# Fitting a minibinder to a Pseudoalteromonas lysozyme

How does a small protein grip a surface where oily side chains lie among charged ones? It has to shield the oily groups from water while leaving the charges with water or a suitable partner. That is the problem posed by this mostly helical site on a lysozyme from Pseudoalteromonas.

The target sequence: MRIYQLLKRHEGLRLSAYQCSAGKWTIGIGRNLEDNPLSVDEIDALSSMGVKCCEPKAMRLSEESQAYYLLANDIEKINEKLPEMFSNWSEISYTRRDVLRDMAFNLGLSGLANFTKMRAAIEAGNWVDATFEMLNSRWARQVGDCLGQRAYTLAKMMTSDEYPEWTHG

The starting binder, 84 residues long: MSLLDLLLPDNDEYDDEDDDFDDEDDEDDDPIPGKPTLRQIARGTRRLARKYGLTSAQRQALFEAGMAAAAQRQREVDAALAAQ

A model of the two together, with the target as the first chain:
Amino acid sequence: MRIYQLLKRHEGLRLSAYQCSAGKWTIGIGRNLEDNPLSVDEIDALSSMGVKCCEPKAMRLSEESQAYYLLANDIEKINEKLPEMFSNWSEISYTRRDVLRDMAFNLGLSGLANFTKMRAAIEAGNWVDATFEMLNSRWARQVGDCLGQRAYTLAKMMTSDEYPEWTHG
Amino acid sequence: MSLLDLLLPDNDEYDDEDDDFDDEDDEDDDPIPGKPTLRQIARGTRRLARKYGLTSAQRQALFEAGMAAAAQRQREVDAALAAQ
Repeated sequence: MRIYQLLKRHEGLRLSAYQCSAGKWTIGIGRNLEDNPLSVDEIDALSSMGVKCCEPKAMRLSEESQAYYLLANDIEKINEKLPEMFSNWSEISYTRRDVLRDMAFNLGLSGLANFTKMRAAIEAGNWVDATFEMLNSRWARQVGDCLGQRAYTLAKMMTSDEYPEWTHG
Repeated sequence: MSLLDLLLPDNDEYDDEDDDFDDEDDEDDDPIPGKPTLRQIARGTRRLARKYGLTSAQRQALFEAGMAAAAQRQREVDAALAAQ
């Protein structure tokens, strides 16, 4: 799925726990272990693969598939809630849904919900105005909107309805 | 006069004071030198769309052209820096 390539690019993939920019212990592809601790099912699955599940700062994965397992679970949680934010969800393209998933992953569902003008533009099918509201934000300045930066990539996807070439494999 | 000259802010005596953008003391709008930001392209697109009464399709085409131009300039700047 292309959303995995997007989030790997934007979040990186690290097997050992590290502190994100907010000082939170993080692992894999952007999994914040402090605000989003491993579930019982995740602990059971990782332990069956030989991972020692311990306090966040000492966590270490042994292979990349474990990072993707955690990412798939994170995306599933987003997919359960994200459609509720948009009255026209079924009419939003796969590309633009992945923009929203990437933003929700980065901002949290609550953070994305605060983009009220962007949400209204999307519900109206006005992709240019949606893109402008994405860019006219503190978020866009923080993640960067020059070529190769997160807000640039997501703004281009929202406007053009096309994935970056590097997501093709 | 390039597309970026039309879209990016310019230092004449009317633009900063006559601009309808939300915040006149926005320090975070300054680009990294030689690297135009999409926020600037979006603001320029909105300005030109208002000035010339562009349709939604025309605004999209203008913004996409501006993105392409900004990407090309960034590649040129990056290439020049790598050569030193």

Every structure, gain, loss and tie here is estimated by computer rather than measured. Each trial makes replacements in the parent, the best binder so far.

## What do N to L at position 11 and K to F at position 35 do?

They bring a predicted gain, and both enter the parent. The binder's loop residue K35 only grazes target C146, whereas F35 rests against it, plausibly a better nonpolar match. Binder E64 also gains a hydrogen bond to target S160. Position 11 has no lasting contact either way, but the credit cannot be divided.

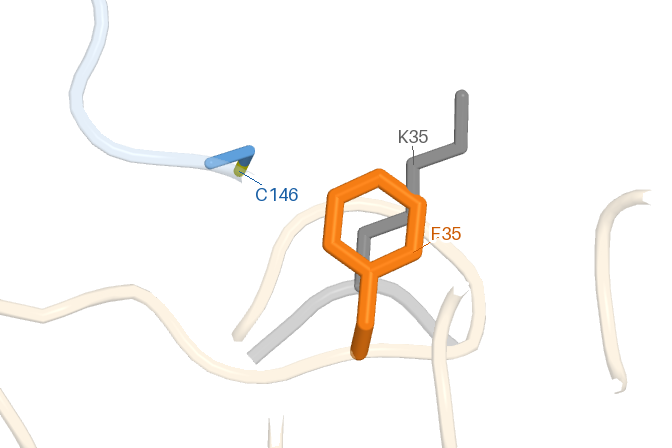
K to F at position 35 beside C146, with the old side chain gray, the new one orange and the target blue. The close-ups each come from a single predicted structure, whose polar contacts are dashed; only those that persist from model to model count as bonds in the text.

## How does Q to W at position 60 fare?

It is far inferior by the score. In the binder's fifth helix, Q60 lies against target V128 and T159 and hydrogen-bonds to the T159 backbone. Bulky tryptophan probably cannot reproduce that arrangement, though the variant has no reliable placement to inspect.

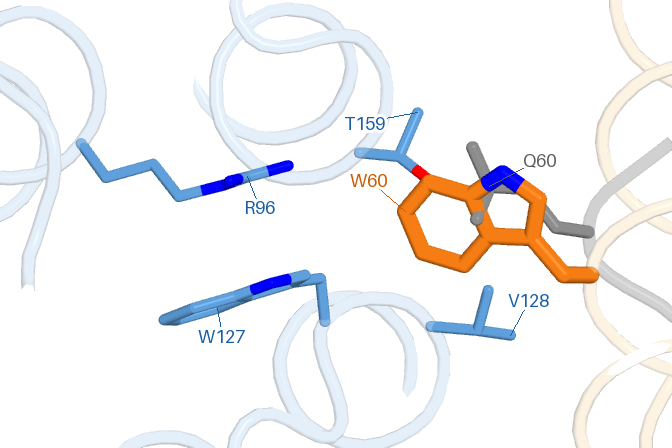
Q to W at position 60, with target R96, W127, V128 and T159.

## What about I to L at position 32 and A to V at position 71?

The result is a large predicted loss, with no trustworthy model of the complex. The parent's I32 has no regular target partner, while its A71 sits against target L147. Branched valine may crowd that spot, but either replacement could be responsible.

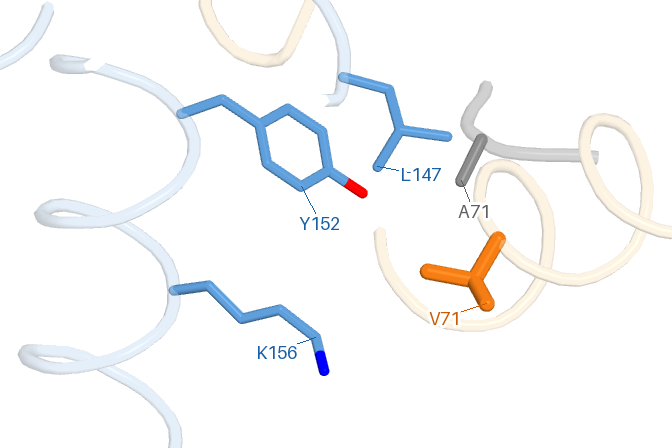
A to V at position 71, with target L147, Y152 and K156.

## What follows from D to L at position 22 and L to R at position 38?

This pair is far inferior by the score and cannot be positioned with confidence. In the parent, the D22 backbone hydrogen-bonds to target N136, and L38 nestles among target L135, D145 and Y152. Forcing a long, charged arginine into leucine's place seems the likelier problem.

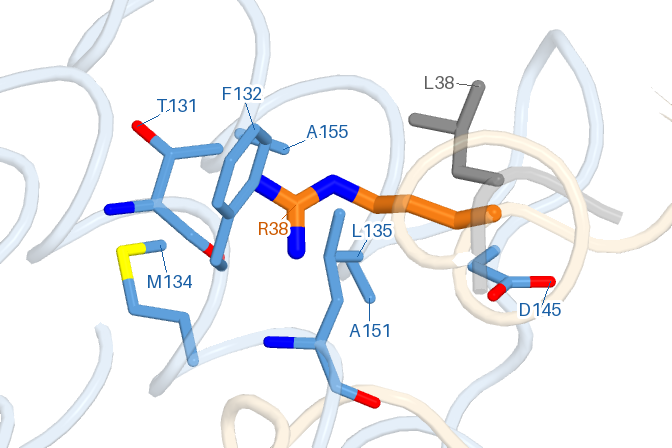
L to R at position 38, overlaid on the parent's pose, with target residues including F132, L135 and D145.

## Does E to S at position 64 matter?

Yes, it causes a large predicted loss. Binder E64 leans on target T159 and hydrogen-bonds to S160. Serine can also form hydrogen bonds but may be too short to reach; how this variant sits on the target is uncertain.

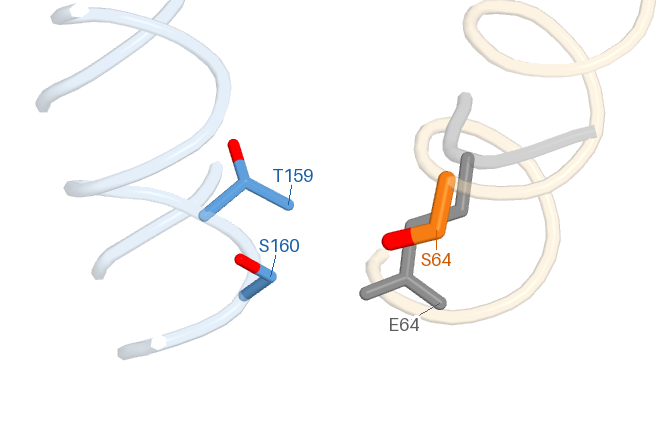
E to S at position 64, with target T159 and S160.

## What does I to V at position 41 change?

The variant is superior by the score and becomes the parent. Valine trims one carbon from a side chain in the binder's fourth helix. Neither residue touches the target consistently, so the contacts do not explain the gain.

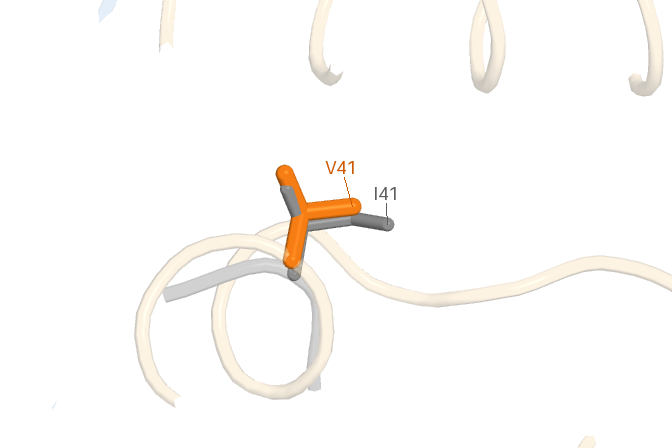
I to V at position 41, with no target residue near enough to draw.

## How do F to Y at position 35 and T to K at position 37 compare?

Together they give a predicted gain and are carried forward. Binder Y35 keeps a ring against target C146, while K37, like threonine, only brushes target D145 and C146. Farther away, binder Q74 regains a starting hydrogen bond to the target's L147 backbone. That may help, but neither replacement can claim it alone.

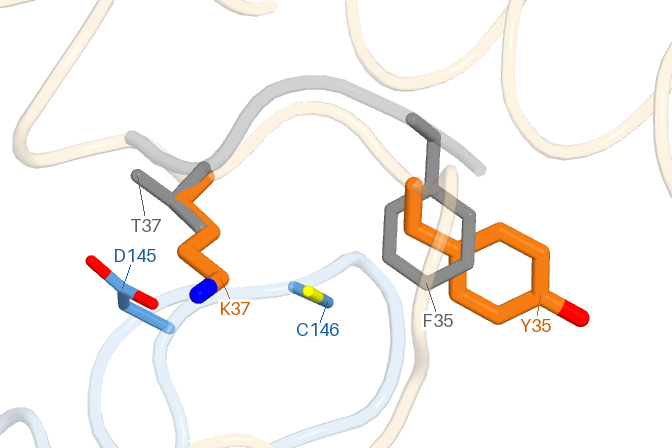
F to Y at position 35 and T to K at position 37, with target D145 and C146.

## What comes of R to K at position 59 and V to T at position 77?

The score is about level, so the parent stays. Binder K59 preserves arginine's salt bridge to target D129 and contact with V128, and also reaches F132, suggesting that either positive side chain serves. Position 77 stays off the interface, and binder Y35 loses its packing against target C146.

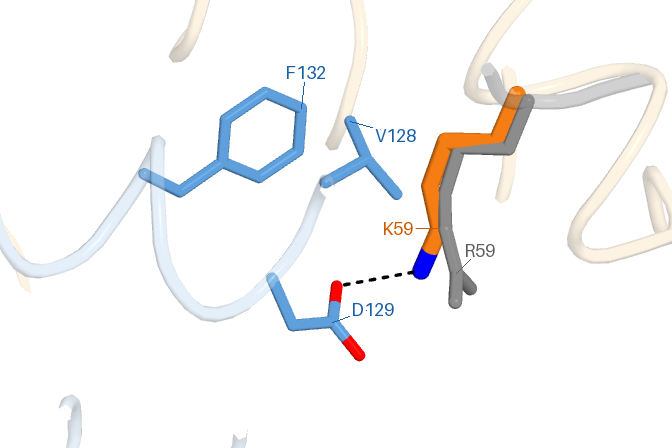
R to K at position 59, with target V128, D129 and F132.

## And D to Q at position 26 with P to K at position 36?

The predicted loss is large, and no dependable pose emerges. The parent's D26 and P36 merely skim target R141 and C146, respectively, so direct contacts explain little. Proline may hold the binder's loop in shape, or aspartate's charge may matter at a distance.

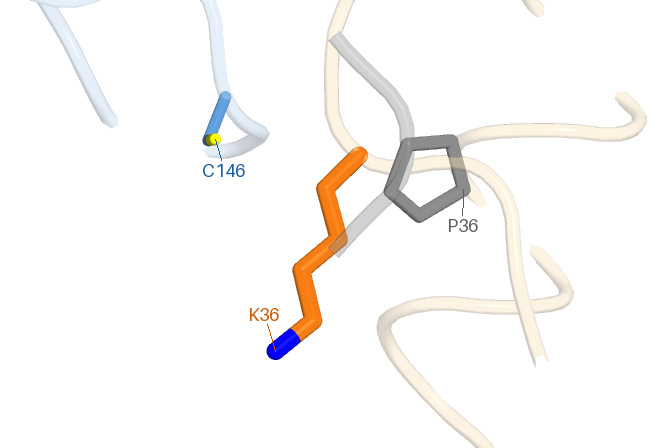
P to K at position 36, with target C146.

## Does S to E at position 56 make a difference?

Hardly any by the score, and it is not kept. Neither side chain at this fifth-helix position engages the target steadily. A salt bridge appears between binder E24 and target R141 without an evident benefit.

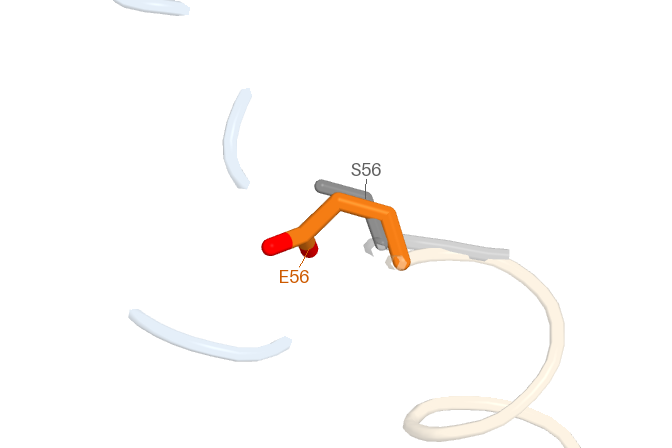
S to E at position 56, with no target residue within drawing range.

## What happens with D to N at position 25 and I to L at position 32?

The variant roughly ties with the parent, which stands. Neutral N25 gives up the binder's salt bridge to target R138, while L32 newly meets target C146 and Q149. Binder R39 gains a salt bridge to target D145, and K37 takes over from Y35 against target C146. These shifts may cancel out.

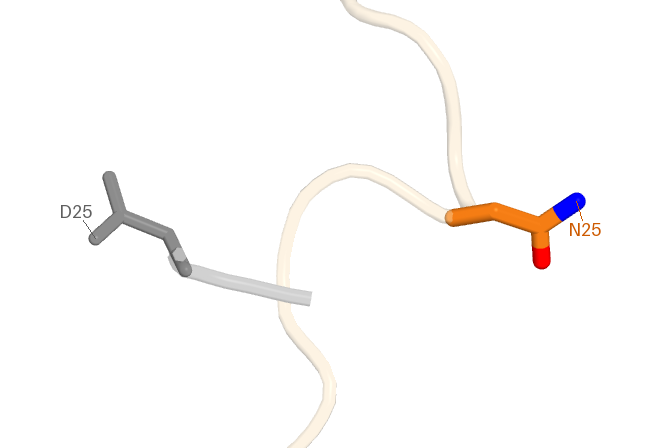
D to N at position 25, with the parent overlaid on the variant's pose.

## How about I to V at position 32 and R to K at position 39?

There is no clear predicted change, and neither is adopted. Binder V32, like isoleucine, finds no steady partner. K39 keeps its backbone hydrogen bond to target D145 but leaves target R141, perhaps shedding useful packing along with the repulsion between positive charges. Binder R46 gains a salt bridge to target D129.

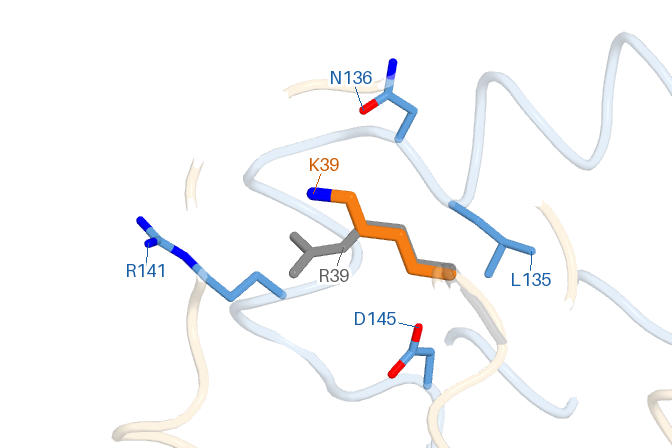
R to K at position 39, with target L135, N136, R141 and D145.

## Where do L to F at position 38 and A to M at position 42 lead?

They lead to a large predicted loss. Binder F38 exchanges target L135 for C146 and loses the backbone hydrogen bonds to D145. M42 reaches target V128 as well as F132, while binder E64 and M67 lose hydrogen bonds. The extra bulk on the fourth helix may shift the whole interface.

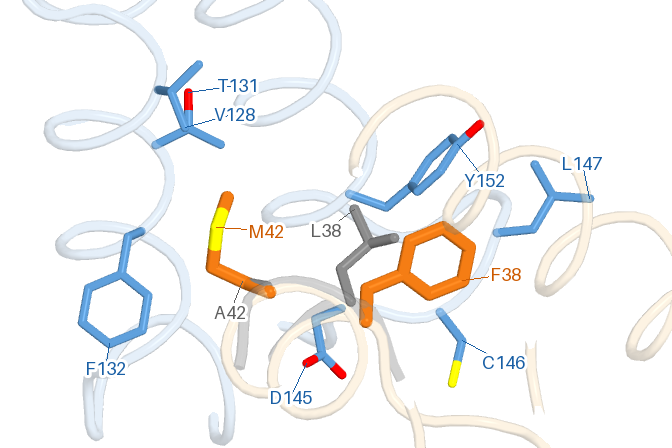
L to F at position 38 and A to M at position 42, with target residues including V128, F132, D145 and Y152.

## What is the effect of D to H at position 26 and R to L at position 39?

By the score, this variant is far inferior. Binder H26 loses a faint contact with target R141, and L39 settles against target F132, L135 and N136. However, binder positions 38 and 39 each lose a hydrogen bond to target D145, and E64 loses its bond to target S160. The new packing apparently cannot compensate.

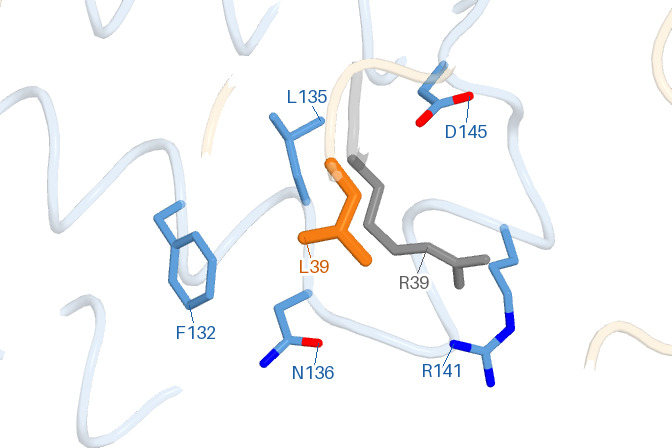
R to L at position 39, with target F132, L135, N136, R141 and D145.

## Do D to L at position 19 and Q to N at position 74 shift the balance?

The prediction is essentially unchanged, so the parent remains. Binder L19 loses a glancing contact with target N136. The shorter N74 still touches target L147 but no longer hydrogen-bonds to its backbone, and binder R75 leaves L147 too. Those interactions appear dispensable here.

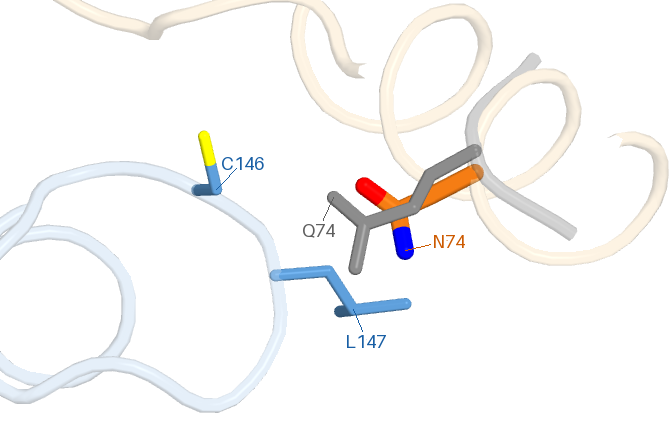
Q to N at position 74, with target C146 and L147.

## How do I to Y at position 32 and A to V at position 71 perform?

A large predicted loss results. Binder Y32 scarcely reaches target C146 and Q149. V71 meets target Y152 as well as L147, but the binder's hydrogen bonds from M67 to Y152 and from E64 to S160 disappear. Both variants carrying V71 fare badly, which suggests crowding, although valine is never tested alone.

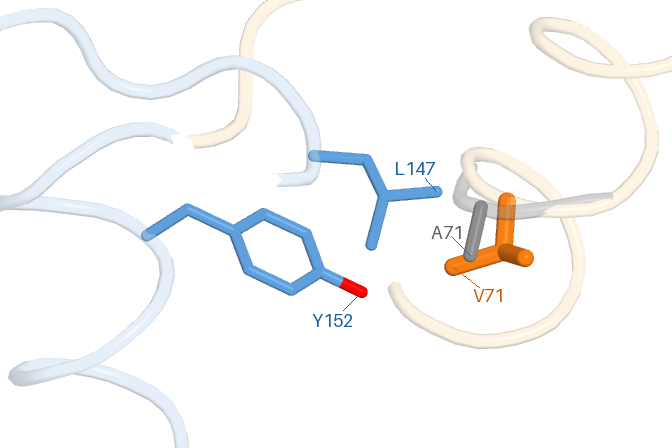
A to V at position 71, with target L147 and Y152.

## What of L to V at position 38 and A to P at position 71?

The pair is far inferior by the score, and its placement is unresolved. Valine may underfill the space that binder L38 occupies between target L135 and Y152. Proline, lacking a backbone hydrogen-bond donor, may distort the binder's helix opposite target L147.

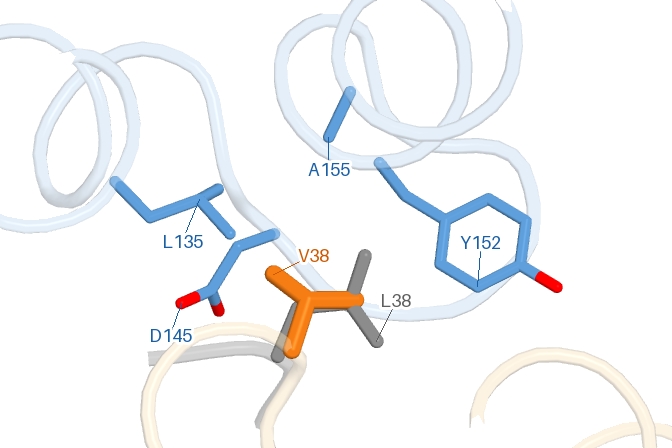
L to V at position 38, with target L135, D145, Y152 and A155.

## What do D to F at position 29 and K to S at position 37 bring?

They leave the score about even and are not retained. Binder position 29 has no persistent contact before or after, and S37 grazes target D145 and C146 just as lysine does. Lysine's charge therefore seems unnecessary here.

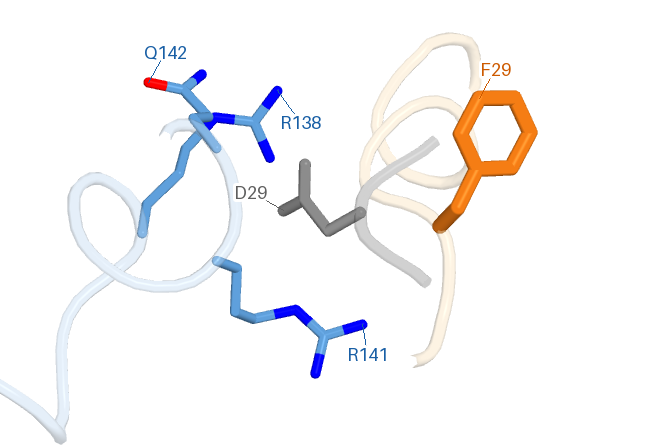
D to F at position 29, with target R138, R141 and Q142.

## The resulting design and what this target wants

The best design is far superior to the start by the score. It carries N to L at position 11, K to Y at position 35, T to K at position 37 and I to V at position 41, and its interface is predicted with confidence.

Its sequence: MSLLDLLLPDLDEYDDEDDDFDDEDDEDDDPIPGYPKLRQVARGTRRLARKYGLTSAQRQALFEAGMAAAAQRQREVDAALAAQ

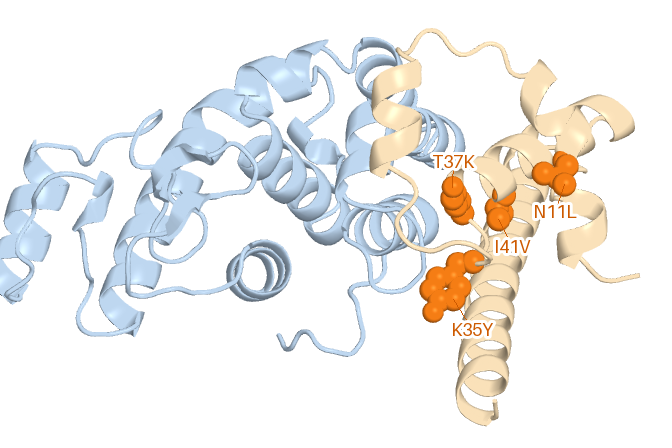
The final complex, with the target pale blue, the binder pale orange and side chains that differ from the start as orange spheres.

The predictions favor preserving the contact faces of two binder helices. On the fourth, L38 fits against target L135 and Y152, the backbone at 38 and 39 hydrogen-bonds to target D145, and small A42 joins R46 against target F132. Position 39 accepts arginine or lysine. In the preceding loop, an aromatic residue at 35, beside target C146, accompanies two gains.

On the fifth helix, they favor a positive charge at 59 for target D129, and the long polar Q60 and E64 for target T159 and S160. Binder F63 and M67, never varied, supply nonpolar packing around target T159, while small A71 faces target L147.

The predictions argue against tryptophan at 60 and serine at 64. With less certainty, because the replacements come in pairs, they also discourage replacing P36 or L38, putting leucine at 39, and enlarging A42 or A71. On this surface, added nonpolar contact does not appear to repay the loss of several well-placed hydrogen bonds.